# Recognizing a charged surface on NATD1 with a nanobody

This site on Anopheles NATD1 posed a problem of mixed chemistry. Leucines near the N-terminus and an exposed phenylalanine lay among acidic side chains, lysines and a glycine-rich loop. A binder had to cover the nonpolar patches while leaving polar groups either solvated or paired.

Target sequence: MSCLLAARTIASRLSTNRRYGTAALAAAAVRNDPKREKFVIALGESDEAYLKYSENRTSNTISLEHTFVPDAGKGKGLGKQLAEAAFQYAIEKQLKVKLECDFTVKYFKDNESKYKAYVTE

Starting nanobody: EVQLVESGGGLVQPGGSLTLSCAASGFTFEHTLMAWYRQAPGKKRELVAGITVKGSTSYMDSVKGRFTISRDNAKNSVYLQMNSLRAEDTAVYYCATRDLDGYNGSIVWGQGTLVTVSS

Modelled complex:
């Protein structure tokens, strides 16, 4: 399953009634949900932006695989907040970061001097 | 401005091959995911293939082994090699990426290129 696969595009179209977005709250509330392996920002009742990851304890790496921001959350920097939380988590857990997701590549490049030592191929 | 321009569509016989191209501009191409979608008349647009920033590829089940997505970062281009084409592959094919400016993530589409597989 690639980072951009269509299930996410179809899900975006299904979110047309997301006027309940809570973008102001999103700036304060990235949560790690390890059961689903996602960092999440709630945007309403059932709506969320997220960054899907997988953690490999054998290699001490975390792969940042897929970022989804629903229409209600677009234009509000949520992908940046999710990426920031993921890097903070990786640093705290002494994990090397593998960048598969375009949001996280952008975040890394925008902050390269800060995170260079923590990223692996 | 993010722009995607598809080319290479046409009429082809079942079992034939076709290569689609997508020229990209207005963003840092090597830092984004690229994908091909298709839409047959009266059907939903569906993801066909994707390629990550590091070159990892994925495919919908019905095209695995027949289609190959690739990218050329020097030419800002993504390709879809389509082999062993079938009538059900008839569709308008769209190149897609995400607009990452401001961490937006909106999908940007090209205009599409028509592929018709017919005897």
């Amino acid at each position: 399953m690639s980072c951009l696969l269509a299930a996410r595009t179809i899900a975006s179209r299904l979110s047309t009634n997301r006027r309940y977005g809570t973008a102001a709250l999103a700036a304060a509330a990235v949560r790690n949900d390890p059961k689903r392996e996602k960092f999440v920002i709630a945007l309403g009742e059932s709506d969320e932006a997220y960054l899907k990851y997988s953690e490999n304890r054998t290699s001490n790496t975390i792969s940042l695989e897929h970022t989804f921001v629903p229409d209600a959350g677009k234009g509000k920097g949520l992908g940046k907040q999710l990426a920031e939380a993921a890097f903070q988590y990786a640093i705290e857990k002494q994990l090397k970061v593998k960048l598969e997701c375009d949001f996280t590549v952008k975040y890394f490049k925008d902050n390269e001097s800060k995170y260079k030592a923590y990223v692996t191929e | 401005e993010v722009q995607l321009v598809e080319s290479g569509g046409g009429l082809v016989q079942p079992g034939g091959s076709l290569t689609l191209s997508c020229a990209a501009s207005g963003f840092t191409f090597e830092h984004t995911l690229m994908a091909w979608y298709r839409q047959a008349p009266g059907k939903k647009r569906e993801l066909v293939a994707g390629i990550t920033v590091k070159g990892s590829t994925s495919y919908m089940d019905s095209v695995k082994g027949r289609f190959t997505i690739s990218r050329d970062n020097a030419k800002n281009s993504v390709y879809l090699q389509m082999n062993s084409l079938r009538a059900e592959d008839t569709a308008v094919y769209y190149c897609a990426t995400r607009d990452l400016d401001g961490y937006n993530g909106s999908i940007v589409w090209g205009q599409g290129t028509l592929v018709t597989v017919s005897s």

Residues are numbered sequentially along each chain, without an antibody numbering scheme. Each variant carried edits to the nanobody and was compared with the best design so far, called the reference. All structures and binding effects described here were computed, and confirming them would take experiments.

## L33F

L33, in CDR1, lay against target C3, L4 and D102. Changing it to phenylalanine left predicted affinity about the same. F33 lost C3 and L4 but kept D102 and added a backbone hydrogen bond to it, while binder T52 bonded to target E100. Gains and losses may have cancelled, and the edit was not kept.

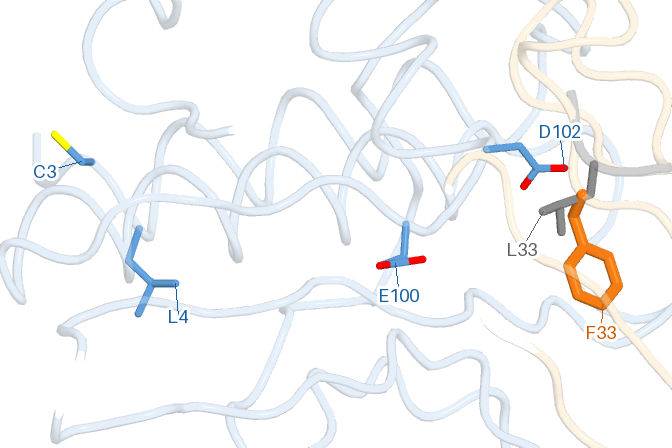
L33F near target C3, L4, E100 and D102, with the old side chain gray, the new one orange and target residues blue. Each close-up shows one of several predicted models, with close polar atoms joined by dashes; some don't hold up in repeat predictions, and the text doesn't count them.

## L100D

In CDR3, L100 rested on target D102, F103 and K106. Aspartate here was predicted to diminish binding greatly, and no reliable pose emerged. The likely cause was the exchange of nonpolar packing for a negative charge beside the target's own aspartate.

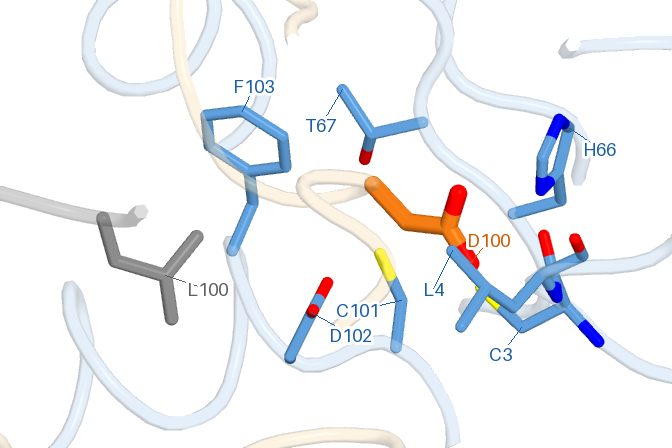
L100D overlaid on the reference pose, near target D102 and F103.

## S106N

S106 of CDR3 had no consistent target partner, and asparagine performed about equally in silico. N106 grazed target K74; elsewhere, binder V53 reached target E100 and binder N104 bonded to the backbone of target G75. These additions brought no clear advantage, so the reference stood.

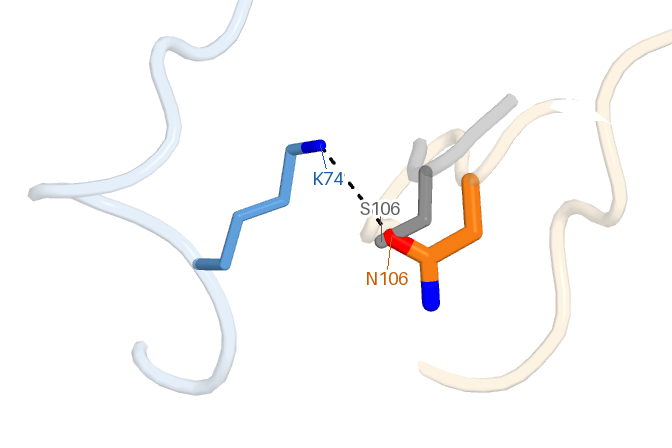
S106N beside target K74.

## G50N

This edit added a side chain to CDR2 at G50, which made no lasting contact with the target. Predicted binding was essentially unchanged. N50 found no partner either, although the pose shifted and binder L33 left target C3 and L4. Glycine was retained.

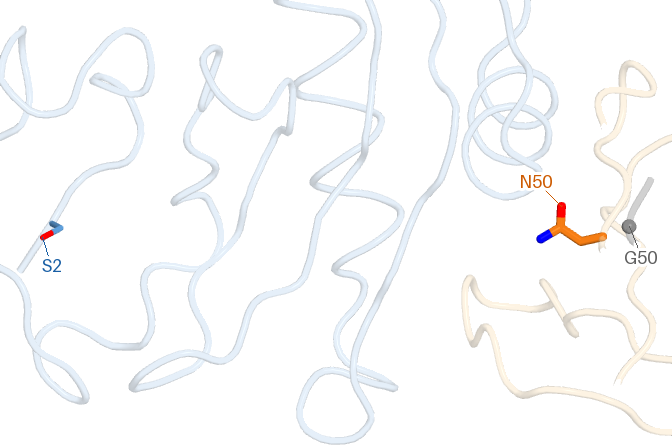
G50N with target S2.

## N104S

N104, in CDR3, lightly touched target K74 and F103. Serine was expected neither to help nor to hurt. It made the same marginal contacts, suggesting that these small, neutral, polar residues were interchangeable here. The starting design remained the reference.

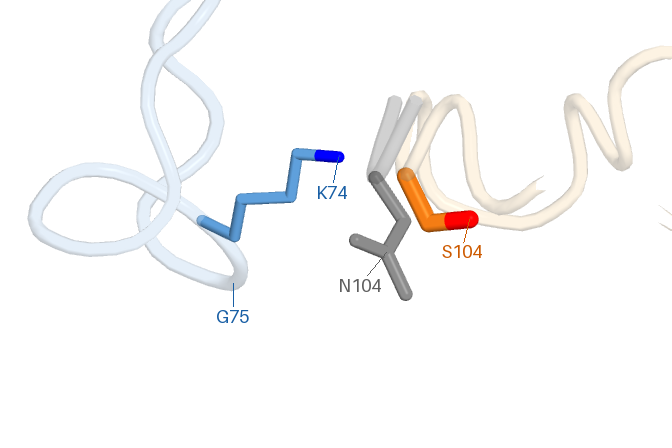
N104S near target K74 and G75.

## H31Y and L33E

Two CDR1 residues changed together: H31, which met target V105 and K109, and L33, which met target C3, L4 and D102. The variant underperformed badly in silico and could not be placed with confidence. Glutamate beside target D102 may have been repelled, but its effect could not be separated from that of the larger ring at binder position 31.

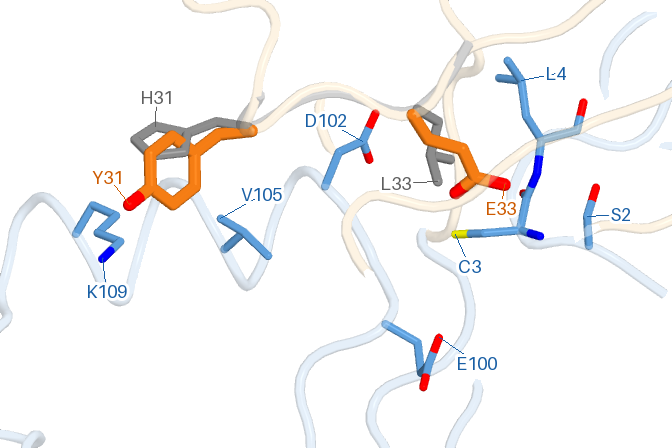
H31Y and L33E overlaid on the reference pose, near target C3, L4, D102, V105 and K109.

## S56Y

S56 sat in CDR2, just within reach of target E100. With tyrosine in its place, predicted affinity was much lower. The binding geometry became uncertain, leaving no contacts to explain the loss, though the long phenolic side chain may have fitted this edge poorly.

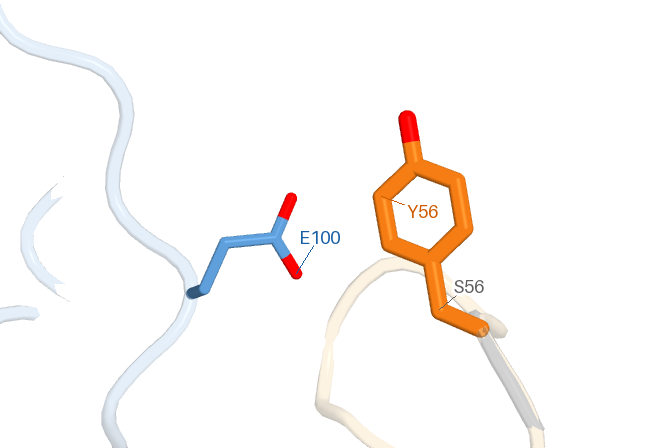
S56Y overlaid on the reference pose, beside target E100.

## T52I

T52, also in CDR2, brushed target E100. Isoleucine was predicted to destabilize the complex, and no dependable pose was obtained. The edit preserved branching but replaced a hydroxyl with hydrocarbon, probably a poor neighbor for a carboxylate.

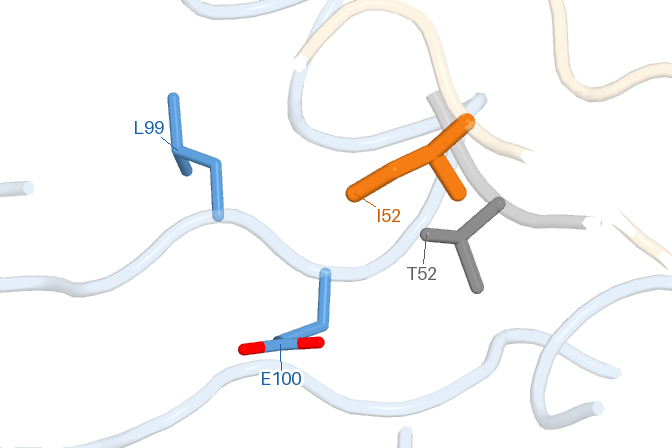
T52I near target L99 and E100.

## T32Y

In CDR1, T32 made only glancing contact with target D102. Tyrosine was expected to hurt considerably. No well-defined complex resulted, perhaps because the ring crowded the interface or disturbed the loop between binder H31 and L33.

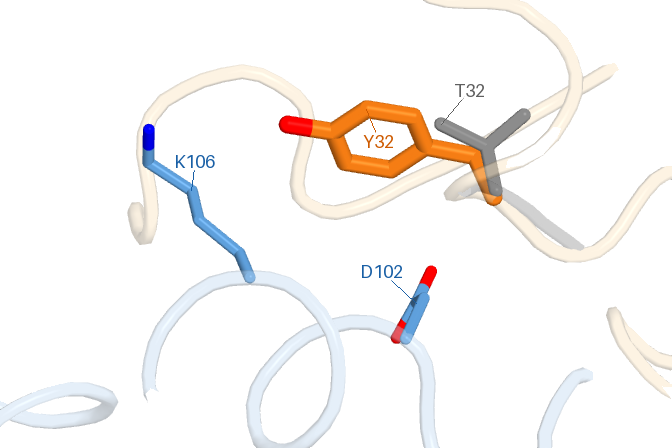
T32Y overlaid on the reference pose, near target D102 and K106.

## T52N

Asparagine next replaced T52, on the fringe of target E100. Predicted affinity was higher, and this variant became the reference. N52 itself still hardly touched E100, but binder V53 now packed against that glutamate and binder K54 formed a salt bridge with target E121. Taken with T52I, this suggested that a polar residue here helped to seat the rest of CDR2.

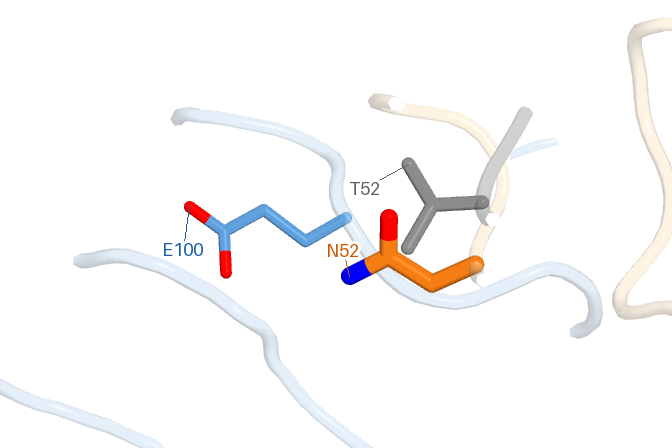
T52N beside target E100.

## N104Y

In the new reference, binder N104 skimmed target K74, G75 and F103. Tyrosine was predicted to diminish binding sharply and yielded no trustworthy pose. Since serine had been tolerated, the space beside the target's glycine-rich loop probably suited only compact side chains.

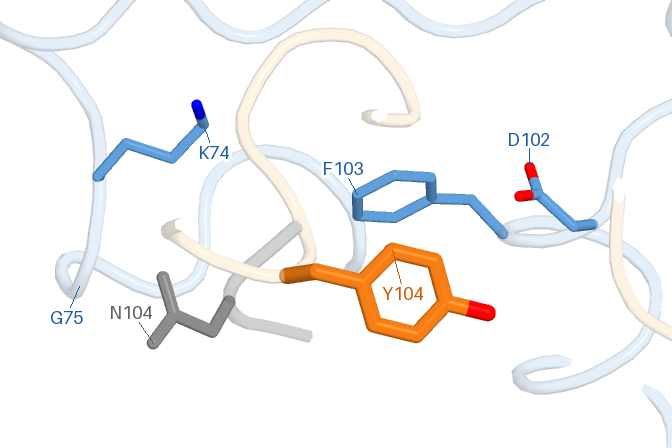
N104Y overlaid on the reference pose, near target K74, G75 and F103.

## K54W and Y103D

K54 of CDR2 contacted target E100 and paired with E121. Y103 of CDR3 nestled among target K80, F103, K106 and Y107 and hydrogen-bonded to D110. With both replaced, predicted affinity was lower. In a shifted pose, W54 lay on target V105 and F108, while D103 had no stable partner. New contacts, including a salt bridge from binder D101 to target K106, apparently did not compensate. Losing the tyrosine was a plausible cause, but neither edit was tested alone.

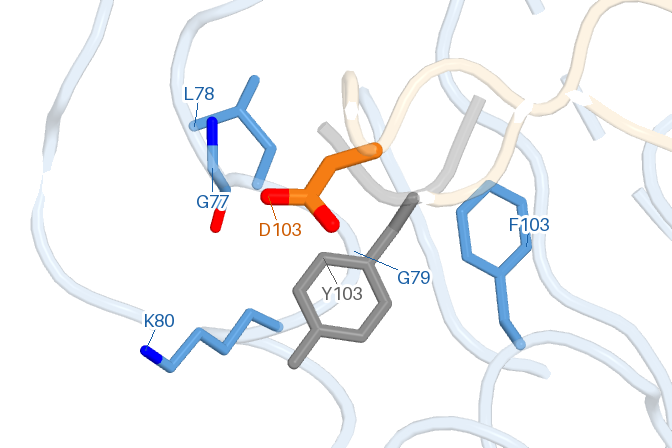
Y103D near target G79, K80 and F103, with the reference binder overlaid on the new pose.

## N104D

This edit turned the amide of N104, in faint contact with target K74, G75 and F103, into a carboxylate. It was predicted to boost binding strongly and was carried forward with T52N. D104 packed against target K74 and hydrogen-bonded to the G75 backbone. Binder Y103 gained packing and a backbone-to-backbone bond with target G79, and the backbone of binder L33 bonded to target D102. Aspartate probably complemented the lysine-bearing loop, supplying the charge that serine lacked without the bulk of tyrosine.

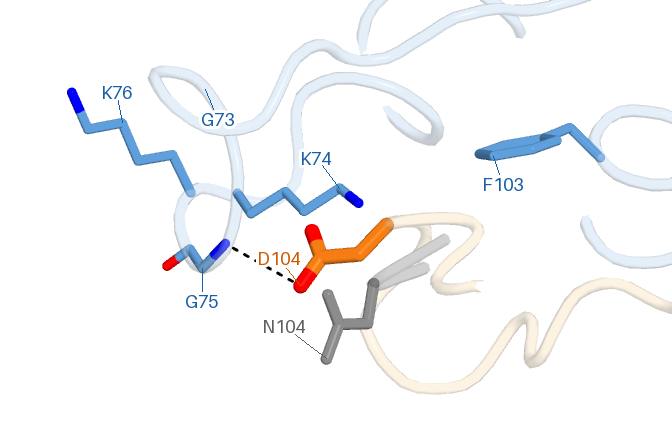
N104D with target G73, K74, G75, K76 and F103.

## T32S and R98I

T32 of CDR1 only grazed target D102, whereas R98 of CDR3 formed a salt bridge with it, bonded to the target T67 backbone and leaned on F103. Together, the edits were predicted to destabilize the complex severely. The pose moved, leaving I98 against target L4 and S32 just touching target K106. Loss of the arginine's polar bonds was the likelier cause, although T32S may have contributed.

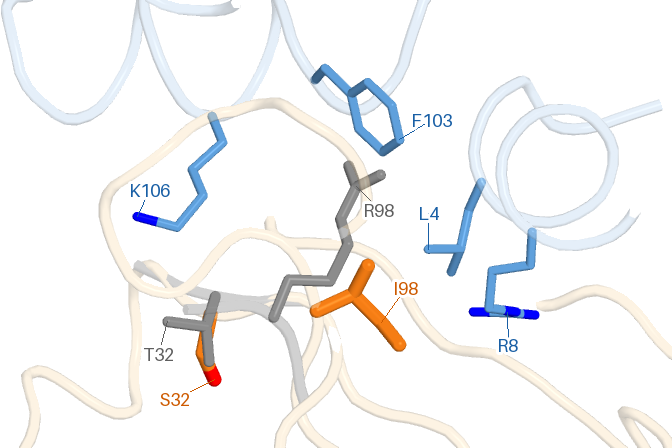
R98I and T32S near target L4, R8, F103 and K106, with the reference binder overlaid on the new pose.

## R98W

Here R98 alone was changed, at its contact with target T67, D102 and F103. The tryptophan variant underperformed by a wide margin in silico, with no convincing pose. An indole offers packing surface but no positive charge, so both replacements pointed to a need for arginine's salt bridge and hydrogen bonding.

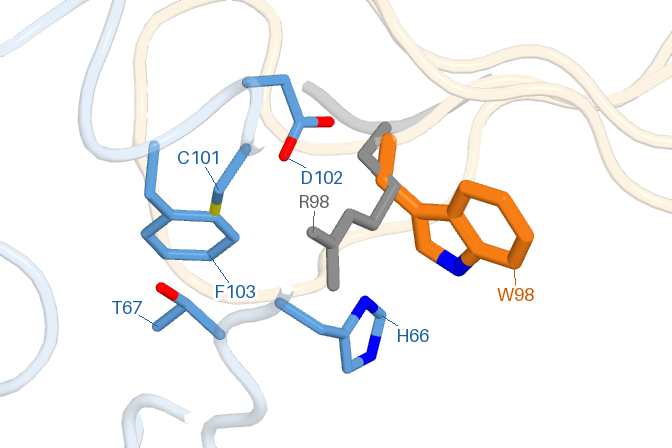
R98W overlaid on the reference pose, near target T67, D102 and F103.

## S56H and S106N

In the reference, S56 of CDR2 had no persistent contact, and S106 of CDR3 scarcely reached target K74. The double variant outperformed it in silico and became the new reference. H56 packed on target E100, and N106 hydrogen-bonded to target K74. Histidine, smaller and more polar than tyrosine, may have suited the acidic edge better. S106N had been neutral alone, but in an earlier background, so neither edit could take sole credit.

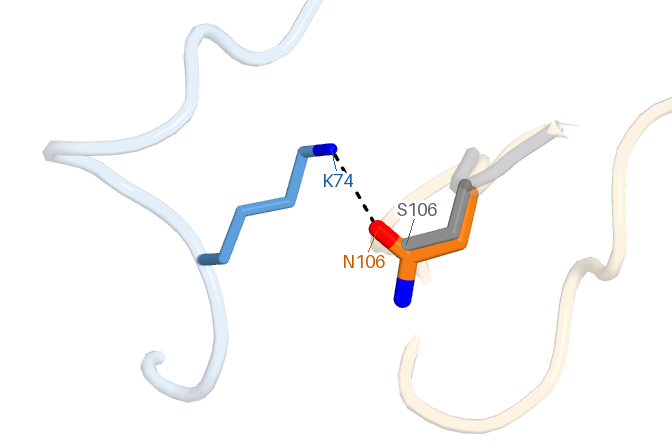
S106N beside target K74, with the previous binder overlaid on the new pose.

## A35G

The methyl group of A35, in CDR1, touched target L4. Removing it made no appreciable difference to predicted affinity. G35 lost the contact while binder L33 gained one with target D102, possibly in compensation. Alanine was kept.

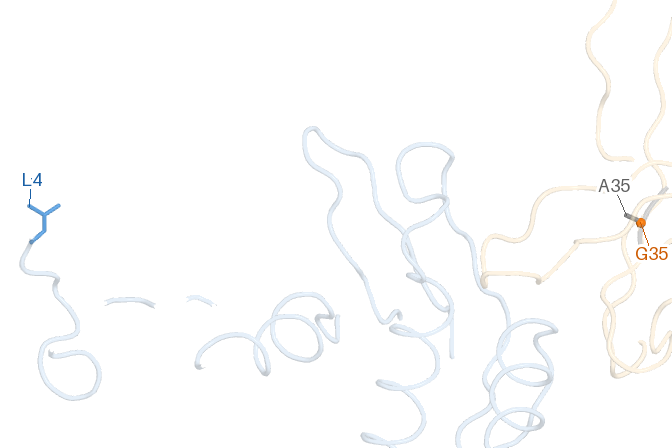
A35G beside target L4.

## The resulting interface

The best design combined T52N, S56H, N104D and S106N. Its predicted affinity was far higher than that of the start, and its interface was modelled with confidence.

Final nanobody: EVQLVESGGGLVQPGGSLTLSCAASGFTFEHTLMAWYRQAPGKKRELVAGINVKGHTSYMDSVKGRFTISRDNAKNSVYLQMNSLRAEDTAVYYCATRDLDGYDGNIVWGQGTLVTVSS

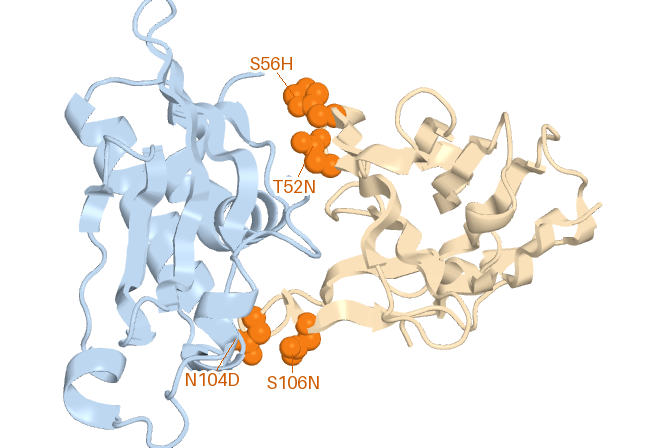
The final complex, with the target pale blue, the binder pale orange and side chains that differ from the start as orange spheres.

The predictions favored a binder anchored through CDR3: arginine at 98 to pair with target D102, leucine at 100 against target F103, and tyrosine at 103 packing among helical residues and bonding to target D110. They also favored a compact acid at binder position 104, facing target K74 and G75, with asparagine at 106 as a possible further partner for that lysine.

In CDR2, asparagine was preferred at 52 and histidine was accommodated at 56, while binder V53 and K54 packed around target E100. Binder L33, A35 and L47 covered the target's N-terminal segment, with some latitude at 33 and 35, and binder H31 met target V105 and K109.

The predictions disfavored tyrosine at binder positions 32, 56 and 104, isoleucine at 52, an acid at 100 and hydrophobic replacements for R98. Overall, they favored preserving the central salt bridge and nonpolar packing, and surrounding them with modestly sized polar side chains matched to the target's local charge.